The target, a bacterial acyltransferase: MITPSELISFPGGRLEIGNSVYINRGTTISAFKSVTIGNNCQIGTHCIITDNDLHSAEDHLARPESRPVVIEDDTWLGTRVIVLKGVTIGRGSSIGAGSVVTRSIPRHSIAAGVPARVIRRLETR

The starting binder, a nanobody: QVKLEESGGGLVQAGGSLRLSCAASGSITRGTRMGWFRQAPGKEREFVADITLWNNRTYYADSVKGRFTIYRDNYKNTVYLQMNSLKPEDTAVYYCNAINEDTIEDYWGQGTQVTVSS

Predicted complex (target, then binder):
């Protein structure tokens, strides 16, 4: 298994990665507050997973906001998926390649797009 | 391209059992999720169960949990749905589905009728 990736935990941040997680090459995970990846996740190449928005608002002096990111167990992220701050991707869900996830995804769902939308909810509830 | 062929449907009395099979041919990758949906007359197609080929995790609709079991044969690209303790409410056309979790391309079988008489 080849996983040349950038896994960065900043001072005061937490990066937790569960068991049997595969992170493919070129992926960047940045934890300024908290990023959690559960068990048995498959993360594609060149993904970006970040709990912080570092762009400034036109010379604004306010500290950038960080909100936890959680990727729950049994999640599949396709190639070049971007997961933004505050997102939880629910257990057993899949995110199609090239998607930008700006809002949380329910468990056992398939989502895709820019921004990602649930295209199939696999549970009846 | 993927082709799905269902079999195993039929008529059964309440409390009985059936096993559905779905044989996939063509290019199936380990990044595939296979499973079953069902559609009763006048109702929307609903999820029944699926299994991820890359880690063999199974998921079930609440209405079938404990009665149905989905499993696969790693050597045949075949997925099975064992349906026990069948109820008249399980009457539907059952469709096999395969979806590539990376590209979101999906494929559907033609469906197999399951009828549960009271």
């Amino acid at each position: 298994m080849i996983t040349p990736s950038e896994l960065i935990s900043f001072p005061g941040g937490r990066l937790e990665i569960g068991n049997s997680v595969y992170i493919n090459r070129g992926t960047t995970i940045s934890a300024f507050k908290s990023v959690t990846i559960g068990n048995n996740c498959q993360i594609g190449t060149h993904c970006i997973i970040t709990d912080n928005d570092l762009h400034s608002a036109e010379d604004h002096l306010a500290r950038p906001e960080s909100r936890p990111v959680v990727i729950e167990d049994d999640t599949w992220l396709g190639t070049r998926v971007i997961v933004l701050k505050g997102v939880t991707i629910g257990r057993g869900s899949s995110i199609g390649a090239g998607s930008v996830v700006t809002r949380s995804i329910p468990r056992h769902s398939i989502a895709a797009g820019v921004p990602a939308r649930v295209i199939r909810r696999l549970e009846t509830r | 391209q993927v082709k799905l062929e269902e079999s195993g449907g039929g008529l059964v009395q309440a409390g009985g059992s059936l096993r559905l099979s779905c044989a996939a041919s063509g290019s199936i990758t380990r990044g595939t999720r296979m499973g079953w949906f069902r559609q009763a007359p006048g109702k929307e197609r609903e999820f029944v169960a699926d299994i991820t080929l890359w880690n063999n995790r199974t998921y079930y609709a609440d209405s079938v949990k404990g009665r149905f079991t989905i499993y696969r044969d790693n050597y045949k690209n075949t997925v099975y749905l064992q349906m026990n303790s069948l109820k008249p409410e399980d009457t539907a056309v059952y469709y096999c589905n395969a979806i590539n979790e990376d590209t979101i391309e999906d494929y559907w079988g033609q469906g197999t009728q399951v009828t549960v008489s009271s």

The site consists mostly of target loops, which carry Asn40 to Gln42, Asp74 to Trp76, Arg91 to Ala97, His108 and Leu122. Strands contribute Ile110, Ala112, Ile119 and Arg120. Numbering runs sequentially along each chain and follows no antibody scheme.

Every structure and binding effect here is computed, and none is measured. Each variant makes one or two swaps in the incumbent, the best binder so far, and is compared with it.

## Positions 57 and 104

Is leucine in place of Arg57, with tyrosine in place of Ile104, predicted to improve on the starting design? No, it is a large step backward.

In the incumbent, Arg57 of the CDR2 loop forms a salt bridge with target Asp74, while Ile104 of CDR3 rests against target Gly96, Ile110 and Ile119. The variant cannot be placed reliably, and neither swap can be singled out.

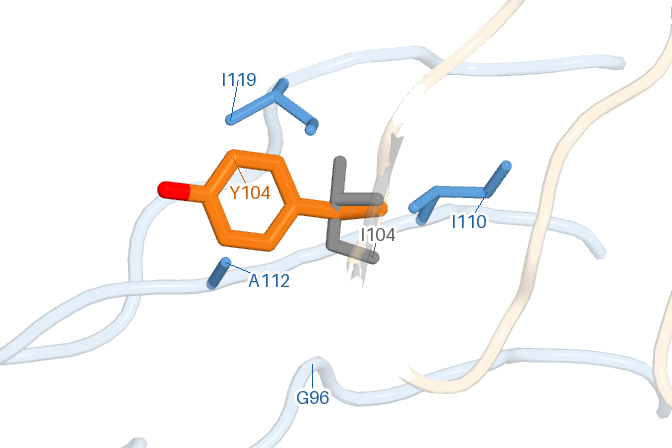
Tyrosine in place of Ile104, laid onto the earlier pose by target Gly96, Ile110 and Ile119, with the old side chain gray, the new one orange and the target's residues blue. These views use one predicted model apiece and draw its polar contacts as dashes; the text counts only contacts that most of the models share.

## Positions 101 and 106

Would tyrosine in place of Glu101, with glutamate in place of Asp106, bind better or worse? Far worse, by prediction.

These CDR3 residues make polar contacts: Glu101 hydrogen-bonds to target Ser94, and Asp106 pairs with target Arg120. Extra bulk or reach could upset either, but the variant yields no dependable pose to check.

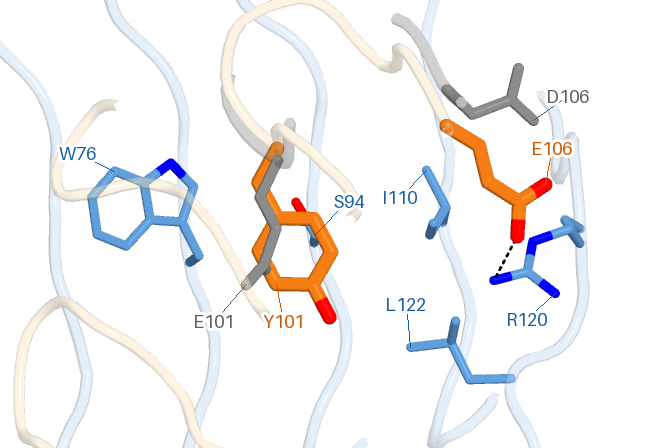
Tyrosine in place of Glu101 and glutamate in place of Asp106, with target Trp76, Ser94 and Arg120.

## Position 57

Is serine in place of Arg57 likely to make the binder stickier? No, it is predicted to be much less sticky.

No convincing pose emerges. Serine is probably too short to replace what arginine provides against target Asp74, either in packing or in polar contact.

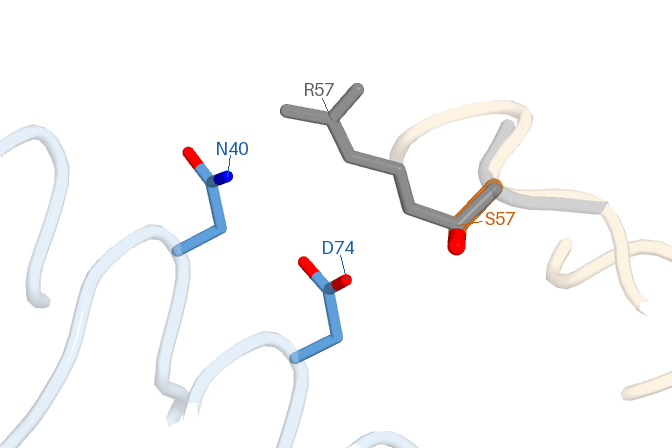
Serine in place of Arg57, laid onto the earlier pose by target Asn40 and Asp74.

## Positions 52 and 54

Is glutamine in place of Thr52, with phenylalanine in place of Trp54, expected to enhance or reduce affinity? It is expected to enhance it, and both swaps enter the incumbent.

Thr52 has no lasting contact, whereas the longer glutamine hydrogen-bonds to the backbone of target Asp74. Nearby in CDR2, tryptophan spreads over target Asn40 to Gln42 and Asp74 to Trp76, while phenylalanine keeps Gln42 and Trp76. The gain could come from the new bond, the smaller ring or both.

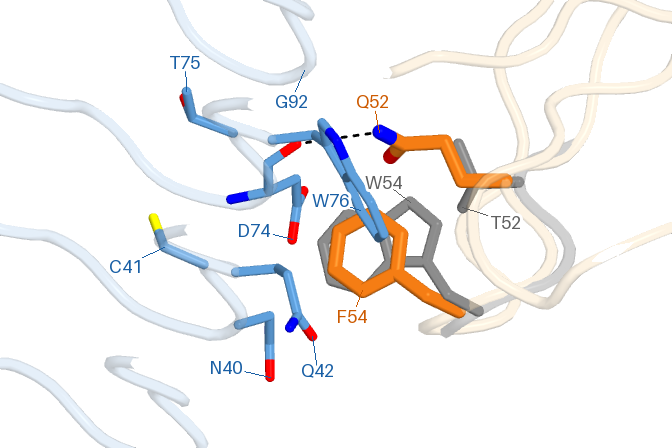
Glutamine in place of Thr52 and phenylalanine in place of Trp54, with target Gln42, Asp74 and Trp76.

## Position 102

Is lysine in place of Asp102 predicted to be an improvement? No, it falls far behind.

Asp102, in CDR3, lies against target Trp76 and hydrogen-bonds to it, while its backbone bonds to that of target Ala97. Lysine holds none of these contacts, and the binder's Glu101 also loses its packing against target Ser94. A long, positive side chain seems ill suited here.

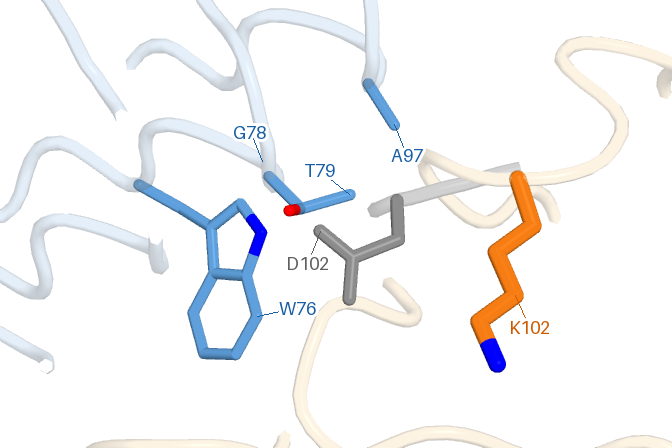
Lysine in place of Asp102, with target Trp76, Gly78 and Ala97.

## Positions 29 and 32

Would asparagine in place of Thr29, with phenylalanine in place of Thr32, bind better or worse? Neither: predicted binding is about the same, and the incumbent stays.

These CDR1 positions make no stable contact with the target before or after, which may be why even an added ring matters so little.

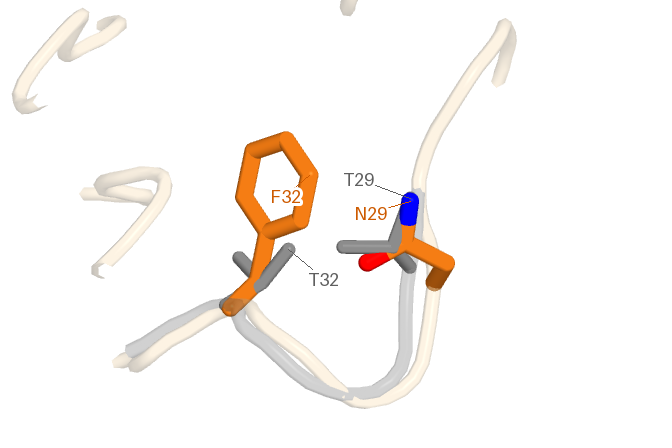
Asparagine in place of Thr29 and phenylalanine in place of Thr32, with no target residue near enough to draw.

## Positions 57 and 97

Is aspartate in place of Arg57, with isoleucine in place of Asn97, likely to make a stickier binder? No, the prediction is a far less sticky one.

Aspartate would bring a negative charge up to target Asp74, and isoleucine's side chain cannot reproduce the hydrogen bond from Asn97, in CDR3, to target Arg120. Both costs are plausible, though the variant has no trustworthy pose.

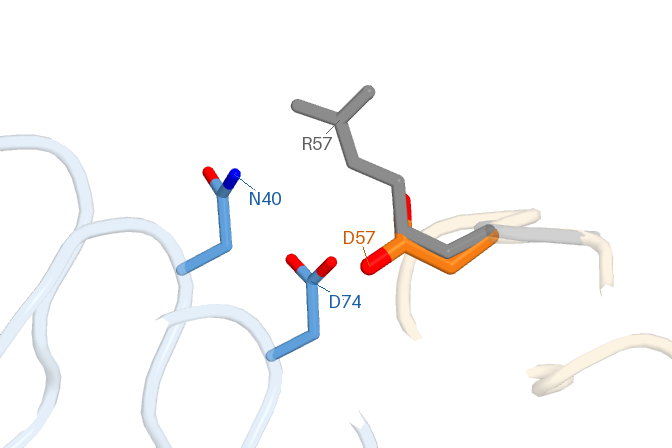
Aspartate in place of Arg57, laid onto the earlier pose by target Asn40 and Asp74.

## Position 102

Is tryptophan in place of Asp102 expected to raise or lower affinity? It is expected to lower it sharply.

The binder's placement becomes uncertain. The large indole presumably cannot fit where compact aspartate meets target Trp76 and Ala97. An aromatic residue on the target does not always welcome another beside it.

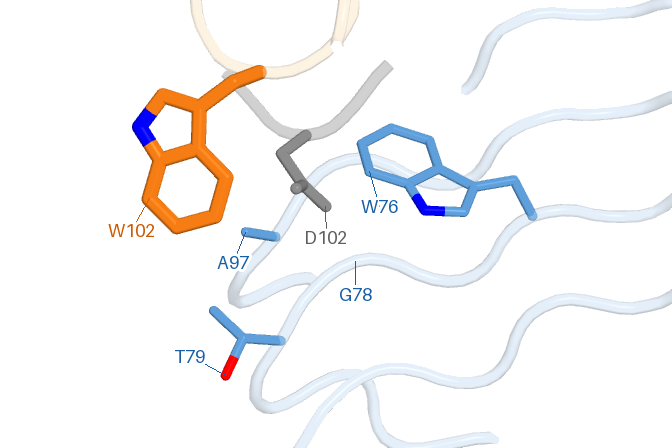
Tryptophan in place of Asp102, with target Trp76, Thr79 and Ala97.

## Positions 33 and 59

Is glutamate in place of Arg33, with phenylalanine in place of Tyr59, predicted to improve on the incumbent? No, it is a major setback.

Arg33, in CDR1, hydrogen-bonds to the target's Ser94, His108 and Gly92 backbone, and touches its Leu122. Tyr59, in CDR2, hydrogen-bonds to target Asp74. One swap reverses a charge and the other removes a hydroxyl, and together they leave no reliable pose.

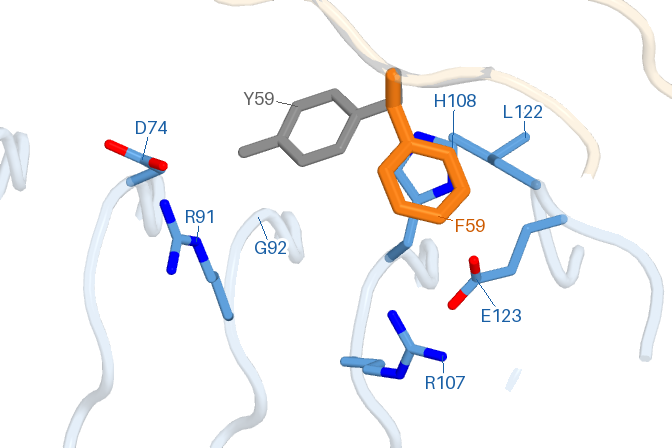
Phenylalanine in place of Tyr59, laid onto the earlier pose by target Asp74, Gly92 and His108.

## Position 57

Would glutamine in place of Arg57 bind better or worse? Its computed binding is much worse.

Glutamine reaches farther than serine, yet this variant also lacks a settled pose. It apparently gives up the salt bridge to target Asp74 without supplying anything in exchange.

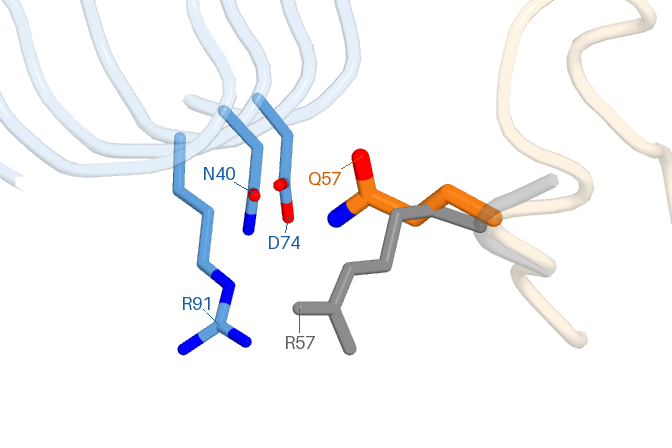
Glutamine in place of Arg57, laid onto the earlier pose by target Asn40, Asp74 and Arg91.

## Positions 33 and 59

Is threonine in place of Arg33, with phenylalanine in place of Tyr59, likely to add stickiness? No, a large loss is predicted.

No firm pose is found. Threonine avoids reversing the charge, but is probably too short for arginine's bonds to target Gly92, Ser94 and His108. Since both variants at position 33 also remove the Tyr59 hydroxyl, we cannot blame the loss of arginine alone.

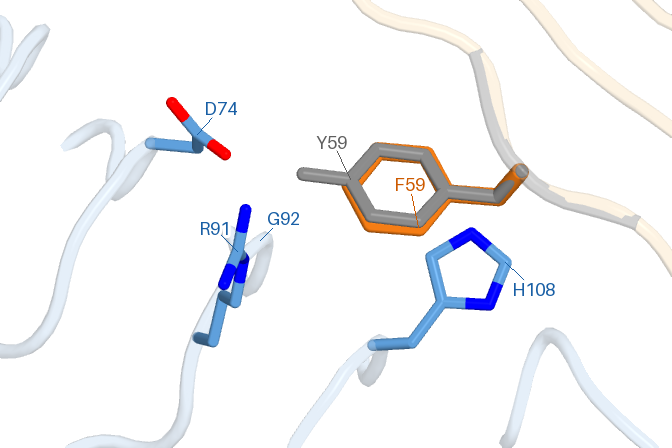
Phenylalanine in place of Tyr59, laid onto the earlier pose by target Asp74, Arg91, Gly92 and His108.

## Position 104

Is valine in place of Ile104 expected to enhance or reduce affinity? It is expected to do neither, so isoleucine stays.

Valine keeps contact with target Ile110 and Ile119, and trades target Gly96 for Ala112. This hydrophobic patch appears to accept either branched side chain.

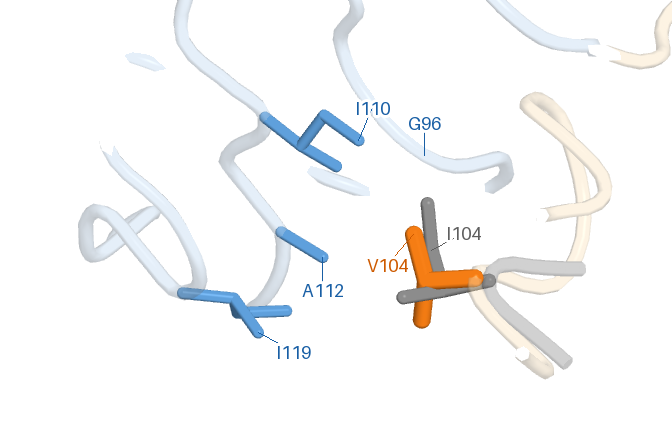
Valine in place of Ile104, with target Gly96, Ile110, Ala112 and Ile119.

## Position 54

Is leucine in place of Phe54 predicted to be an improvement? No, it is a long step backward.

Leucine loses the ring's hold on target Gln42 and Trp76, and the binder shifts. Its Gln52 and Tyr59 lose their bonds to target Asp74, and its Arg33 leaves target Leu122. Being hydrophobic seems insufficient here; the flat face shared by phenylalanine and tryptophan may be what counts.

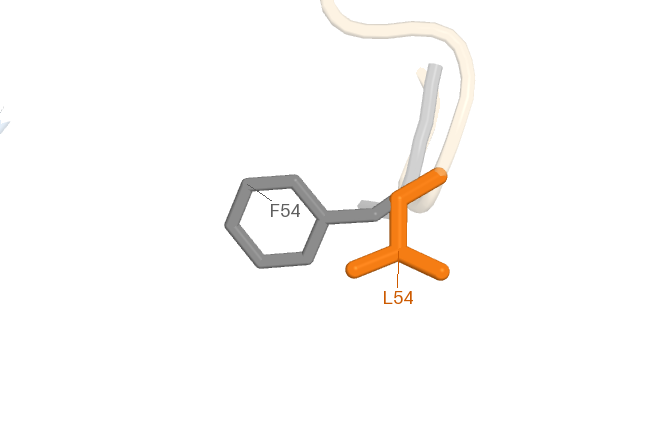
Leucine in place of Phe54, with the old binder laid onto the new pose and no target residue near enough to draw.

## Position 101

Would glutamine in place of Glu101 bind better or worse? It is predicted to bind better, and becomes the incumbent.

Glutamine keeps the hydrogen bond and packing with target Ser94 but leaves target Trp76. Elsewhere contacts come and go: the binder's Phe54 gains target Cys41, for instance, while its Arg33 loses a bond to target Ser94. The site may prefer a neutral group of the same size, though the contacts do not clearly explain the gain.

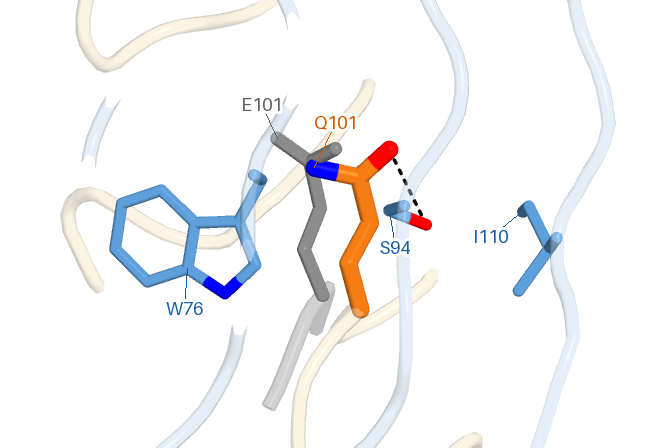
Glutamine in place of Glu101, with target Trp76, Ser94 and Ile110.

## Position 102

Is phenylalanine in place of Asp102 likely to make the binder stickier? No, it is modelled as far less sticky.

Phenylalanine keeps the backbone bond to target Ala97 and touches target Gly78 and Thr79, but loses Trp76. The binder's Arg30 and Asn55 also lose their bonds to target Gln42 and Asn40, respectively. Taken with lysine and tryptophan, this suggests that aspartate's small size and its bond to target Trp76 are hard to replace.

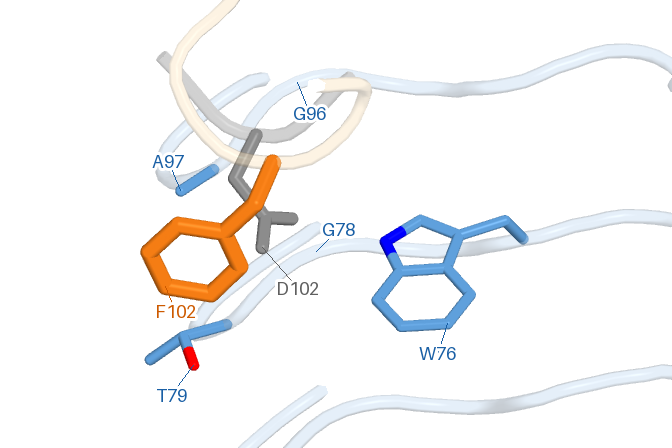
Phenylalanine in place of Asp102, with target Trp76, Gly78, Thr79 and Ala97.

## Position 57

Is tyrosine in place of Arg57 expected to raise or lower affinity? It is expected to raise it, and the swap is carried forward.

The salt bridge goes, as does a hydrogen bond to target Asn40, but tyrosine lies against target Asp74, Arg91, Gly92 and His108, and hydrogen-bonds to that histidine. In the binder's framework, Phe37 gains target Arg120 and Phe47 trades target His108 for Leu122, while the binder's Arg33 loses both of those partners. So positive charge is dispensable here: tyrosine seems to repay its loss with contacts that serine and glutamine cannot supply.

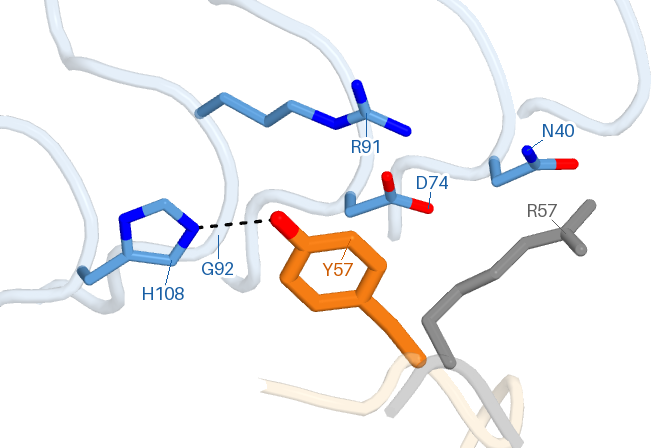
Tyrosine in place of Arg57, with target Asp74, Arg91, Gly92 and His108.

## Positions 57 and 104

Is phenylalanine in place of Tyr57, with glycine in place of Ile104, predicted to improve on the incumbent? No, it ranks far below it.

Without its hydroxyl, the ring keeps target Asp74 and Arg91 but loses Gly92 and His108. Glycine only grazes target Ile119, where isoleucine nestles against both that residue and Ala112. Either loss, or both, could explain the drop.

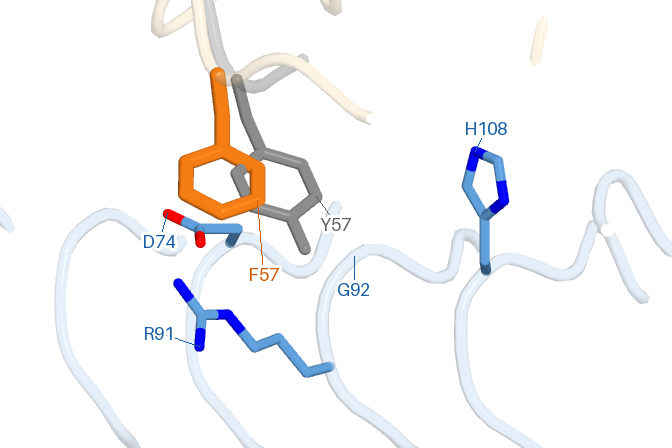
Phenylalanine in place of Tyr57, with target Asp74, Arg91, Gly92 and His108.

## Positions 54 and 99

Would aspartate in place of Phe54, with tyrosine in place of Ile99, bind better or worse? Far worse, according to the prediction.

The binder adopts a different pose. Aspartate finds no steady partner to replace target Gln42 and Trp76. In CDR3, Ile99 sits against target Ile110 and Arg120, whereas tyrosine meets target Pro106 instead. The earlier leucine result makes the missing ring a suspect, but added bulk at 99 may contribute.

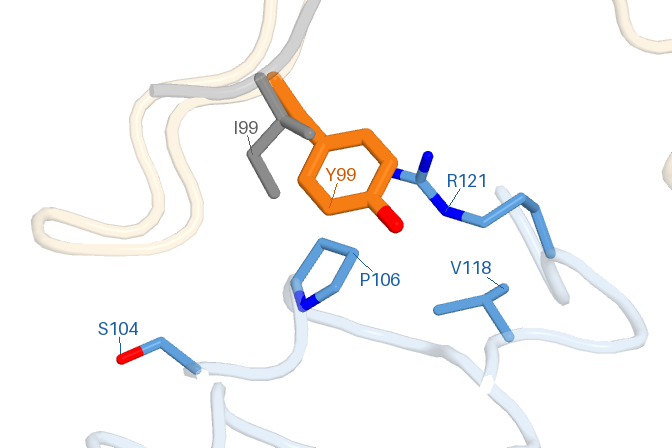
Tyrosine in place of Ile99, with the old binder laid onto the new pose by target Ser104, Pro106, Val118 and Arg121.

## What the target wants

The best design overall has glutamine in place of Thr52, phenylalanine in place of Trp54, tyrosine in place of Arg57 and glutamine in place of Glu101. It is predicted to bind far better than the start, with a confidently modelled interface.

Its sequence: QVKLEESGGGLVQAGGSLRLSCAASGSITRGTRMGWFRQAPGKEREFVADIQLFNNYTYYADSVKGRFTIYRDNYKNTVYLQMNSLKPEDTAVYYCNAINQDTIEDYWGQGTQVTVSS

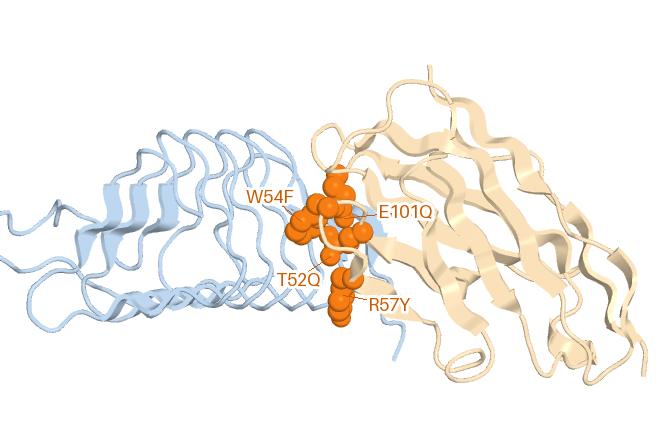
The whole final complex, with the target pale blue, the binder pale orange and the side chains that differ from the start as orange spheres.

In CDR2, the predictions favor an aromatic ring at 54 against target Gln42 and Trp76, and tyrosine at 57 spanning target Asp74 and His108. Glutamine at 52 adds a bond to the target's backbone, though its benefit is never isolated.

In CDR3, they favor glutamine at 101 beside target Ser94, aspartate at 102 beside target Trp76 and Ala97, and a branched hydrophobic residue at 104 against target Ala112 and Ile119. The binder's Arg33 and Tyr59 also look worth keeping, as do its Asn97, Ile99 and Asp106 around target Arg120, although that evidence comes only from paired swaps.

They disfavor bulk or positive charge at 102, losing the ring at 54, and any swap at 57 that surrenders contacts without making new ones.